Mutations in a minibinder against a Bacillales GNAT family acetyltransferase

The target was a GNAT family acetyltransferase from Bacillales.

Target sequence: MNIAFKRMSEKEFRVYFEDKVERYSHVLSENAHEASNEEPLSKARKQLNNLLPKGTETPSHHLFNIYQADELIGYVWIKVEKEKKSAFLYEIYIFEKYRGKGFGTRVMKHMEVWLEEEGILYFKLHVFGRNEGARKLYEELGFEIAGINMMKTIN

Starting binder sequence: QGFQFKDKEEYLSFVSDLLSLARSIVEKEEAKGGRMSLEAASDVSFILGMVDDATEDFIAQEAERARNQ

Structure prediction before any mutation:
Amino acid sequence: MNIAFKRMSEKEFRVYFEDKVERYSHVLSENAHEASNEEPLSKARKQLNNLLPKGTETPSHHLFNIYQADELIGYVWIKVEKEKKSAFLYEIYIFEKYRGKGFGTRVMKHMEVWLEEEGILYFKLHVFGRNEGARKLYEELGFEIAGINMMKTIN
Amino acid sequence: QGFQFKDKEEYLSFVSDLLSLARSIVEKEEAKGGRMSLEAASDVSFILGMVDDATEDFIAQEAERARNQ
């Protein structure tokens, strides 16, 4: 059964945006020491607004609903820089109900087809080099290491 | 439009905080053992992408300030 990407309407984007703000606020509250006393939800919303100041019309940013058949299964957010023939994956989010069923791989494969049609040669994302788990996950999805940052603790 | 920073100190603090956030996610996943989830890996990519966009915005702001001196 085929995966389809459909660009978010303004209404659909507002649904996604509020969902992402909520999910990101939990990341902030669970994983960061507060350098300011700003509430996590407000901080998440501010940062997301700065990334997408014109919403769906923000240059270079593409936001899609992911469908399998006629069923919404998740979201994908990608930044495309055509002059560099590159794209950067900001988020792939498969709803919990559809996880563990191979949809991640199918979505990534569909994305590669879409990027190829757009003339893109480099499909990129960031991981820390020491994170073997994330590296293995993305290698299984067909990514290769483009660079490595290294550090040494002096004690 | 986009990220706005009053000065270099505000920019550096912002970047430092985001990098610490991404590191915290990785460390929590490693402490759990096993393979990192797609969701956690996606969160790290998102945060580091934000650092890249904010840096582009800061560089543009500094270039604009230099032209207006």
């Amino acid at each position: 059964m085929n995966i389809a990407f459909k660009r978010m309407s303004e209404k659909e984007f507002r649904v996604y945006f509020e969902d992402k703000v909520e999910r990101y606020s939990h990341v902030l509250s669970e994983n960061a020491h507060e350098a300011s006393n700003e509430e996590p939800l407000s901080k998440a919303r501010k940062q997301l607004n700065n990334l997408l100041p014109k919403g769906t019309e923000t240059p270079s940013h593409h936001l899609f609903n992911i469908y399998q058949a006629d069923e919404l299964i998740g979201y994908v957010w990608i930044k495309v820089e055509k002059e560099k023939k590159s794209a950067f994956l900001y988020e792939i989010y498969i709803f919990e109900k559809y996880r563990g069923k191979g949809f991640g791989t199918r979505v990534m494969k569909h994305m590669e087809v879409w990027l190829e049609e757009e003339g893109i040669l480099y499909f990129k994302l960031h991981v820390f080099g020491r994170n073997e788990g994330a590296r293995k996950l993305y290698e299984e999805l067909g990514f290769e290491i483009a660079g490595i940052n290294m550090m040494k603790t002096i004690n | 439009q986009g990220f706005q920073f009053k000065d270099k100190e505000e920019y550096l603090s912002f970047v430092s905080d985001l990098l610490s956030l991404a590191r915290s996610i990785v460390e929590k996943e490693e402490a759990k053992g096993g393979r990192m989830s797609l969701e956690a890996a996606s969160d790290v990519s998102f945060i580091l992408g934000m650092v890249d966009d904010a840096t582009e915005d800061f560089i543009a702001q500094e270039a604009e300030r230099a032209r207006n001196q």

All structures and effects on binding described here were computed rather than measured, and may be mistaken.

The first mutant, M36F, was predicted to bind about as tightly as the starting design. In the loop between the binder's helices, M36 lay against target N131, G133 and A134, and phenylalanine covered the same patch. Elsewhere, binder D52 settled against target H126. The ring apparently offered little that the flexible methionine did not already supply, and the starting design remained the current lead.

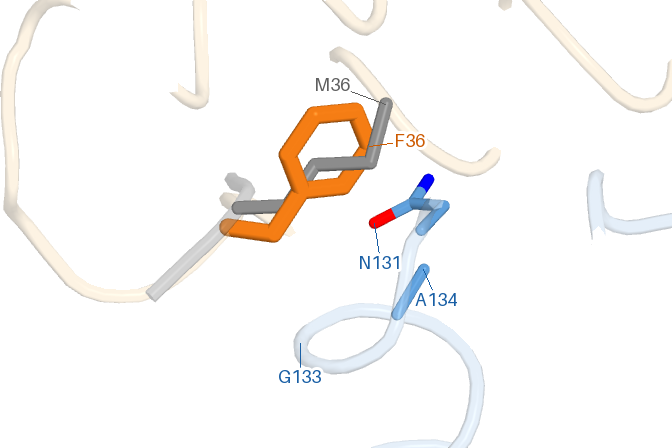
M36F is shown beside target N131, G133 and A134, with the old side chain in gray, the new one in orange and target residues in blue. Throughout, dashed lines are the polar contacts of just the one model drawn; a bond that most other predictions lack is treated as absent in the text.

S20A+A22V+D43N had higher predicted affinity and became the current lead. In the binder's second helix, D43 had sat near the negative charge of target E91, whereas neutral N43 avoided that pairing and brushed target V27. In the first helix, V22 kept alanine's contact with target F128 while offering more hydrophobic surface, and A20 grazed target H33 and E34, where serine had held no contact. Binder E39 lost its salt bridge to target R99, and binder L21 lost its packing with target Y24. Charge relief and a better fit at F128 were both plausible causes, but no mutation was isolated.

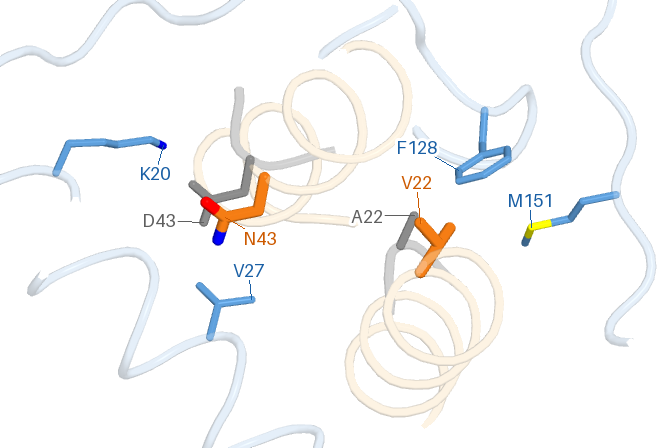
D43N and A22V are shown with target K20, V27, F128 and M151.

D17K+L21Y+S42K was predicted to bind far more weakly than the current lead. Binder D17 had been close to the like charge of target E34, binder L21 had rested on target L28 and N31, and binder S42 had skimmed target Y90, E91 and I92. The mutant could not be placed reliably on the target, so its contacts were unknown. D17K looked favorable by charge alone, but the larger residues at 21 or 42 may have crowded the interface. None of the mutations was kept.

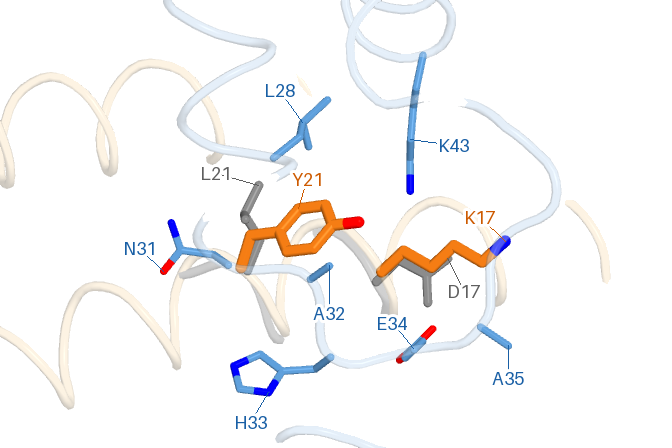
L21Y and D17K are overlaid on the earlier design's pose, near target L28, N31, H33, E34 and K43.

With K28E+E30V, predicted affinity was lower, and the mutant was dropped. Both positions lay late in the binder's first helix. K28 had donated a hydrogen bond to the backbone of target E30, which a charged glutamate could not replace. The binder's own E30 had formed a salt bridge with target R130, while valine only just reached that arginine. Either lost polar interaction could have accounted for the decline.

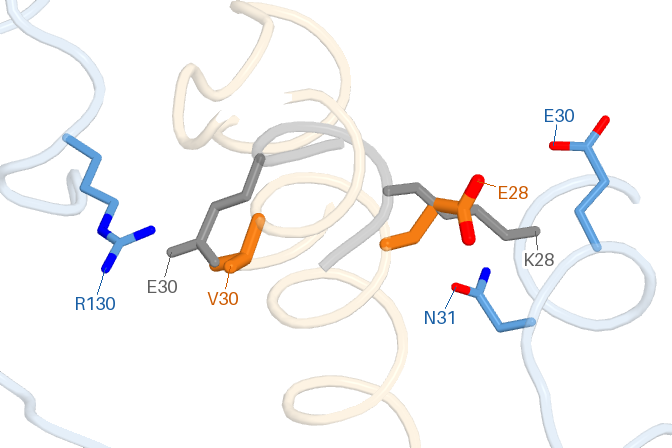
Binder mutations K28E and E30V are shown with target E30, N31 and R130.

L18M left predicted affinity essentially unchanged and was not adopted. L18, in the binder's first helix, had only light contact with target Y24 and Q47. Methionine packed more fully against Q47, but binder F14 lost its hold on that same residue, which suggested an exchange with little net benefit. New packing of binder V26 with target M151 and binder D53 with target K79 made no evident difference.

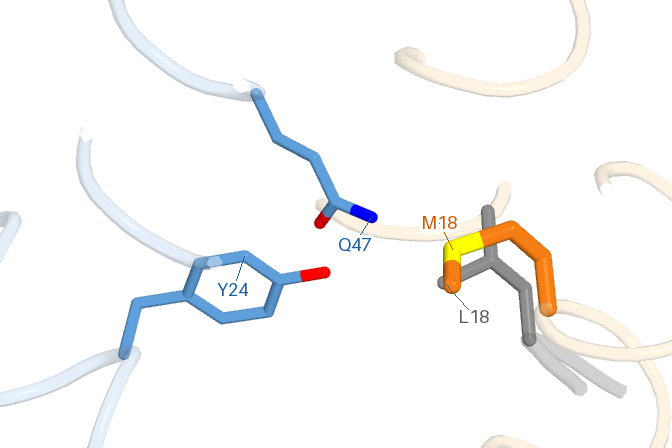
L18M is shown next to target Y24 and Q47.

R23E+A41M+N43E was predicted to bind much like the current lead, which stayed in place. Binder position 23 had no stable target contact before or after. M41 filled in against target A134 and Y138, where alanine had only grazed N131 and A134. Binder E43 leaned on target V27 and formed a salt bridge with target K20, but brought a negative charge back near target E91. The bridge from binder E39 to target R99 returned, while binder V44 left target F128. Gains and costs may have cancelled.

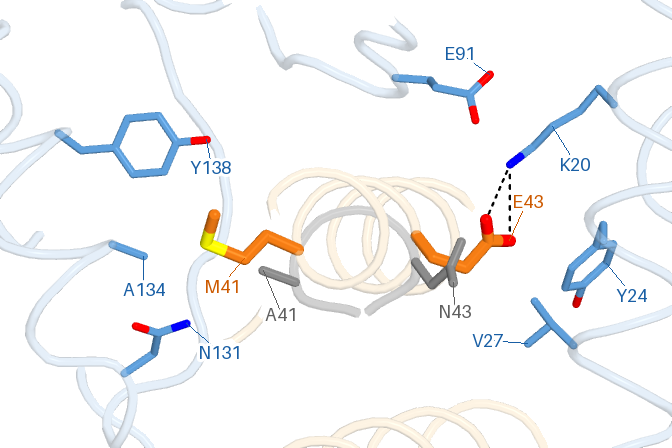
A41M and N43E appear among target K20, V27, E91, A134 and Y138.

V22L+R23T was predicted to bind more weakly and was set aside. Binder V22 had rested against target F128, but leucine held no lasting contact, and position 23 again had none with either residue. Binder F46 also lost its packing with target Y90, although binder L21 regained target Y24. The contacts pointed to position 22, where a longer side chain may have fitted less well than compact valine, but an effect of R23T on the helix could not be excluded.

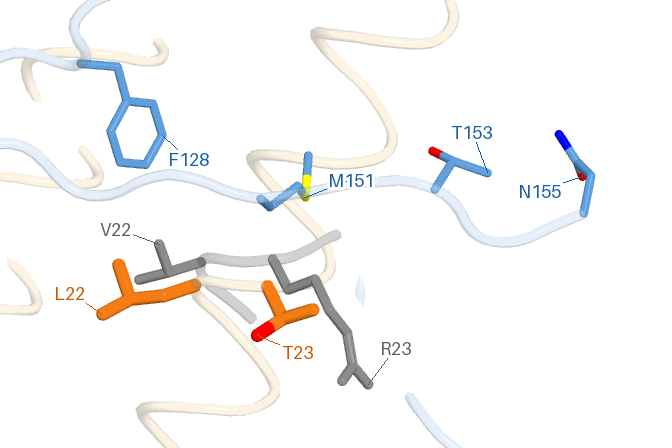
V22L and R23T are shown with target F128, M151, T153 and N155.

For G2F+V22T, predicted affinity was far lower, and neither mutation was retained. Near the binder's N-terminus, G2 had made glancing contact with target N50 and P53, while F2 lay on P53 and formed a backbone hydrogen bond with N50. Binder T22 still met target F128, and binder D53 lost a hydrogen bond to target H61. These contacts did not explain so large a drop. Loss of glycine's backbone freedom and a polar hydroxyl at a hydrophobic contact were both possible causes.

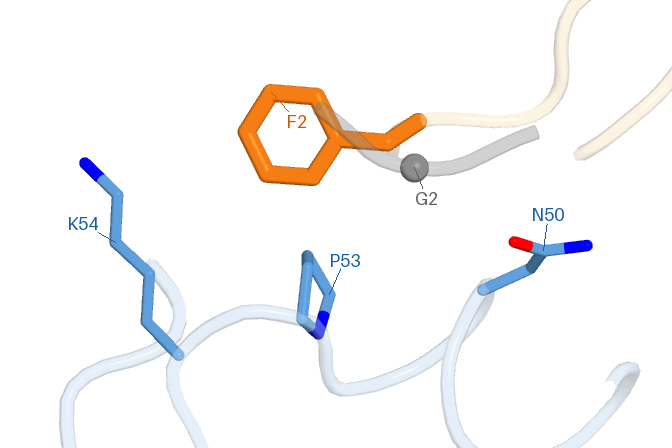
G2F is shown alongside target N50, P53 and K54.

S42T made no appreciable difference to predicted affinity, so serine stayed. Binder S42 had lightly touched the target strand at Y90, E91 and I92, and threonine packed against E91. The site seemed to have room for an extra methyl group without rewarding it.

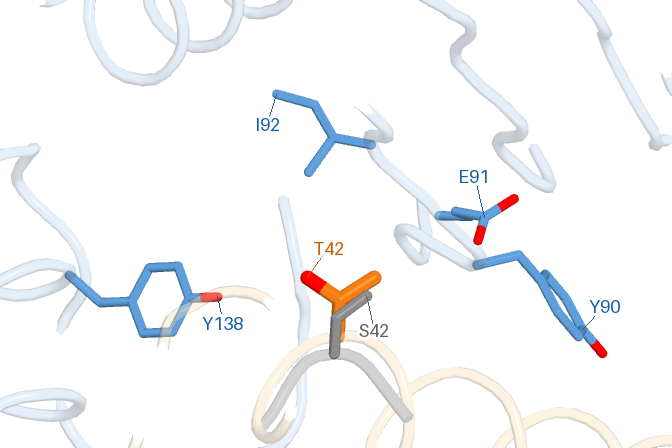
S42T is shown with target Y90, E91, I92 and Y138.

The A20K mutant was predicted to bind about as tightly as the current lead and did not replace it. Binder A20 had scarcely reached target H33 and E34, whereas lysine formed a salt bridge with E34. Charge pairs exposed to water often gain little over the hydration they give up, which may have been the case here.

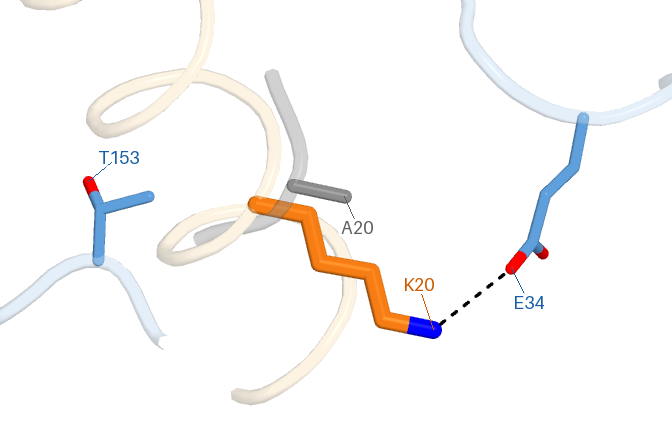
Binder mutation A20K is shown near target E34 and T153.

F3L was predicted to bind far more weakly, and phenylalanine was retained. In the binder's N-terminal loop, F3 lay against target N50 and L51. Leucine met the same residues, and packing even appeared between binder L21 and target Y24 and between binder D53 and target K79. The contacts therefore did not account for the loss. Because this mutation stood alone, it suggested that the size or flat shape of the ring mattered, perhaps for covering the target or for holding the loop in position.

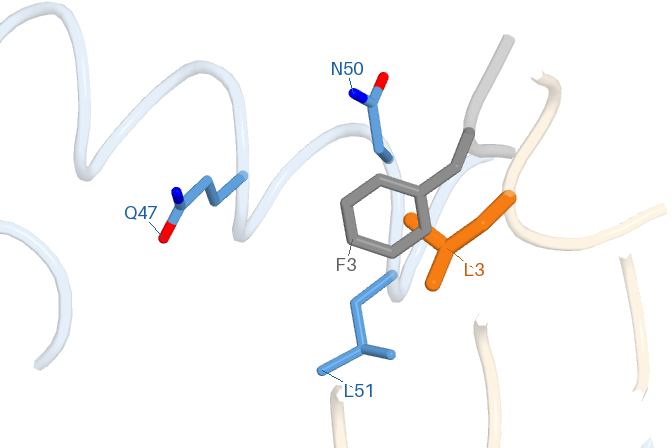
F3L is shown against target Q47, N50 and L51.

Predicted affinity was lower for L18F+S37V+S45R, which was discarded. In the binder's second helix, S45 had hydrogen bonded to the backbone of target L89 and H126. Arginine gave up those bonds, lying along L89 and bonding to target Y138 instead. Binder F18 packed against target Q47 as binder F14 lost that contact, much as with M18, and loop position 37 stayed in faint contact with target N131. The lost backbone bonds were a likely cause, though the mutations were not separated.

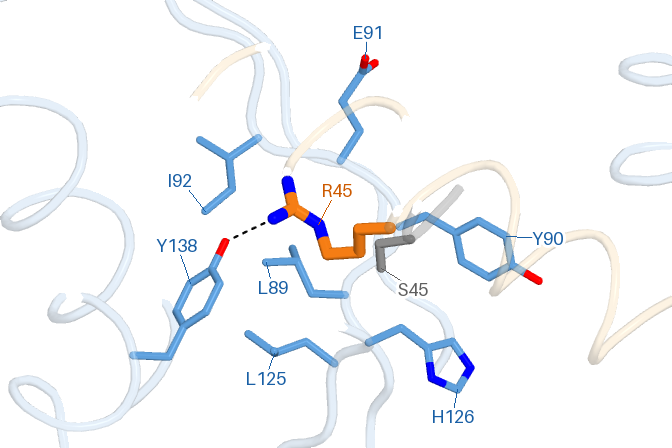
S45R is shown among target L89, Y90, H126 and Y138.

S24G+S45N was predicted to bind more tightly, and both mutations passed into the current lead. Binder N45 kept serine's hydrogen bonds to the backbone of target L89 and H126 and also reached the backbone of Y90. Its short amide, able both to donate and to accept, seemed well suited to these main-chain groups. Binder G24 gave up serine's hydrogen bond and packing with target N31, only brushing N31 and H33, while binder D53 gained packing with target K79. The contacts favored N45 as the explanation, but the room freed by glycine might also have helped.

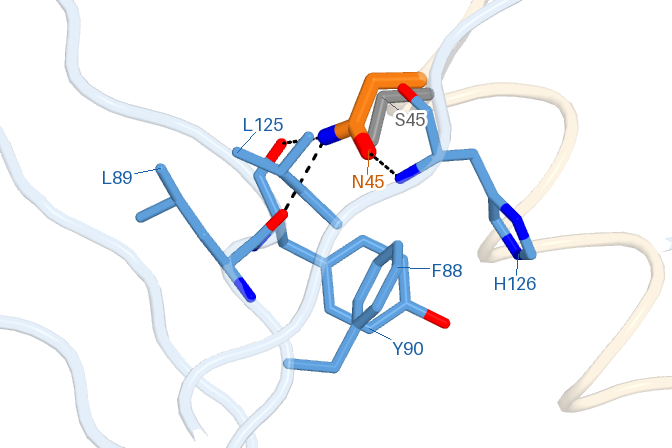
S45N is shown with target F88, L89, Y90, L125 and H126.

A20I produced no clear change in predicted affinity and was not carried forward. In the current lead, binder A20 had no persistent target contact. Isoleucine reached target H33, but binder I25 and K28 both lost their packing with target N31, possibly offsetting the new contact.

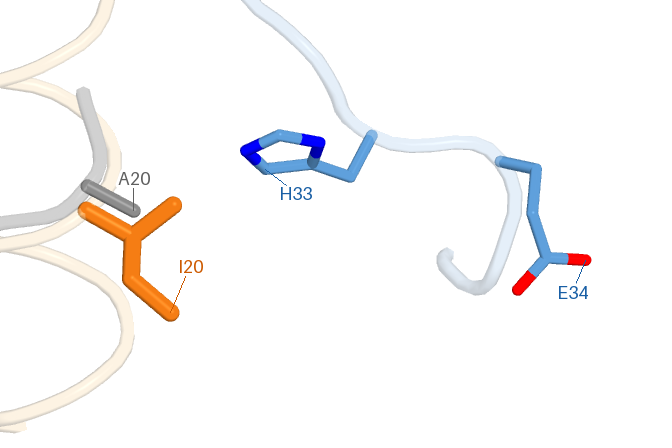
A20I is shown beside target H33 and E34.

With A20V, predicted affinity stayed about level, and alanine was kept. Valine rested against target T153, which alanine had not engaged. Lysine, isoleucine and valine had each found a different partner to no clear advantage, suggesting that binder position 20 lay at a tolerant edge of the interface.

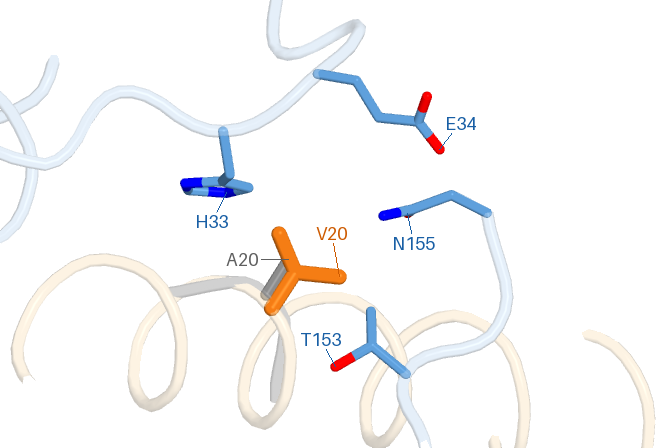
A20V is shown with target H33, E34, T153 and N155.

F3M+L21A had far lower predicted affinity and was not taken further. Binder L21 had nestled against target V27, L28 and N31, whereas alanine hardly reached L28 and N31. Binder M3 still met target N50 and L51. Elsewhere, binder V22 and K28 lost packing with target F128 and N31, respectively, and binder N45 lost its bond to target Y90. New polar contacts, including salt bridges from binder D17 to target K43 and binder E56 to target K84, did not compensate. Shrinking L21 plausibly left a gap, but F3L had shown that losing the ring at position 3 could be very costly by itself.

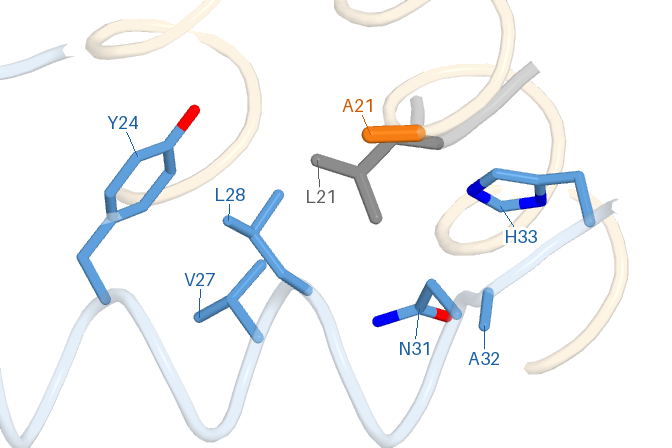
L21A is shown facing target Y24, V27, L28 and N31.

L38F+V44I was predicted to bind with much the same affinity as the current lead, and neither mutation was adopted. Early in the binder's second helix, F38 traded leucine's contact with target L137 for one with A134. Binder I44 sat against target F128 as valine had, and binder M36 lost a backbone hydrogen bond to target N131. The added bulk appeared to rearrange the packing without improving it.

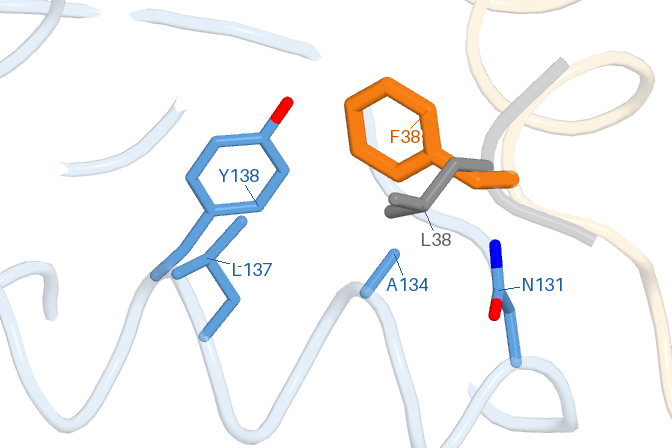
L38F is shown with target N131, A134, L137 and Y138.

D53T gave higher predicted affinity and became the current lead. In the binder's second helix, D53 had packed against target L51 and K79, with a salt bridge to K79 and a hydrogen bond to target Y90. Threonine kept the L51 packing and the Y90 bond but let go of K79, and the backbone bond from binder M36 to target N31 did not feature, while that to target N131 was lost. No new contact explained the gain. One inference was that a neutral residue cost less to shield from water beside L51, while still supplying the hydrogen bond.

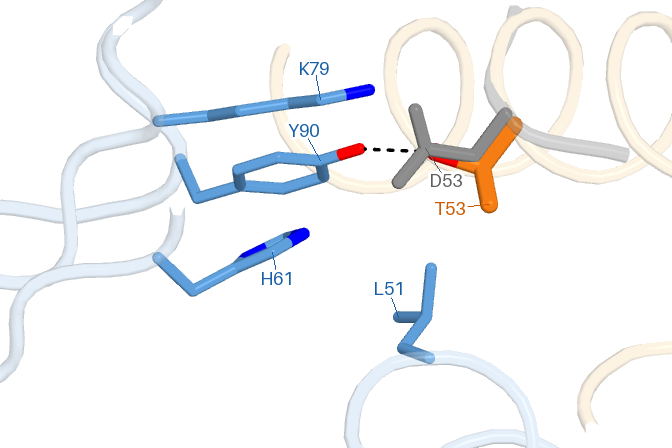
D53T is shown with target L51, H61, K79 and Y90.

The best design overall carried S20A+A22V+S24G+D43N+S45N+D53T. It was predicted to bind far more tightly than the starting design, and its interface was modelled with confidence.

Final binder sequence: QGFQFKDKEEYLSFVSDLLALVRGIVEKEEAKGGRMSLEAASNVNFILGMVDTATEDFIAQEAERARNQ

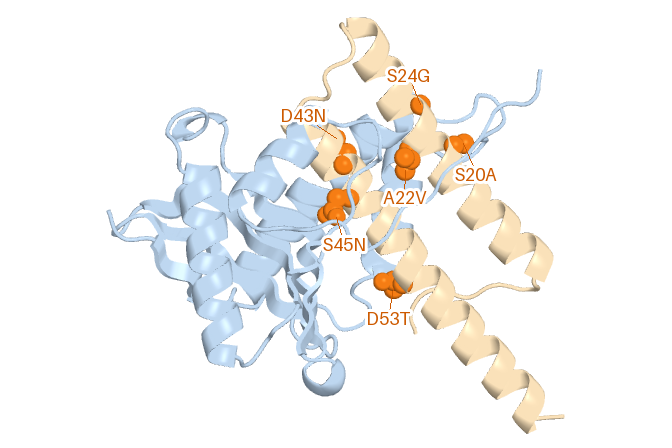
The whole final complex is shown with the target in pale blue, the binder in pale orange and the side chains that differ from the start as orange spheres.

Taken together, the predictions favored a binder with closely fitted hydrophobic side chains. The clearest case was phenylalanine at binder position 3, against target N50 and L51. Leucine at 21, along target Y24, V27, L28 and N31, and valine at 22, on target F128, were also favored, though only on the evidence of combined mutations. Binder F46 sat among target K20, Y24, L48, L51, W77 and Y90, and binder M50 covered target Y24, Q47 and L51. Both looked central to the modelled interface, but neither was varied.

Along the binder's second helix, the predictions favored short, neutral polar residues: asparagine at 45 for the backbone of target L89, Y90 and H126, threonine at 53 for target L51 and Y90, and, less certainly, asparagine at 43, where a mutant carrying glutamate fared about as well. They also supported keeping binder K28 and E30, which bonded to the backbone of target E30 and to target R130, respectively. They argued against removing the ring at position 3 and, more tentatively, against resizing L21, putting leucine or threonine at 22, or placing long basic side chains at 42 or 45. Extra bulk at binder positions 18, 20, 36 and 38 brought no predicted benefit, and no mutant that added a salt bridge was predicted to bind more tightly.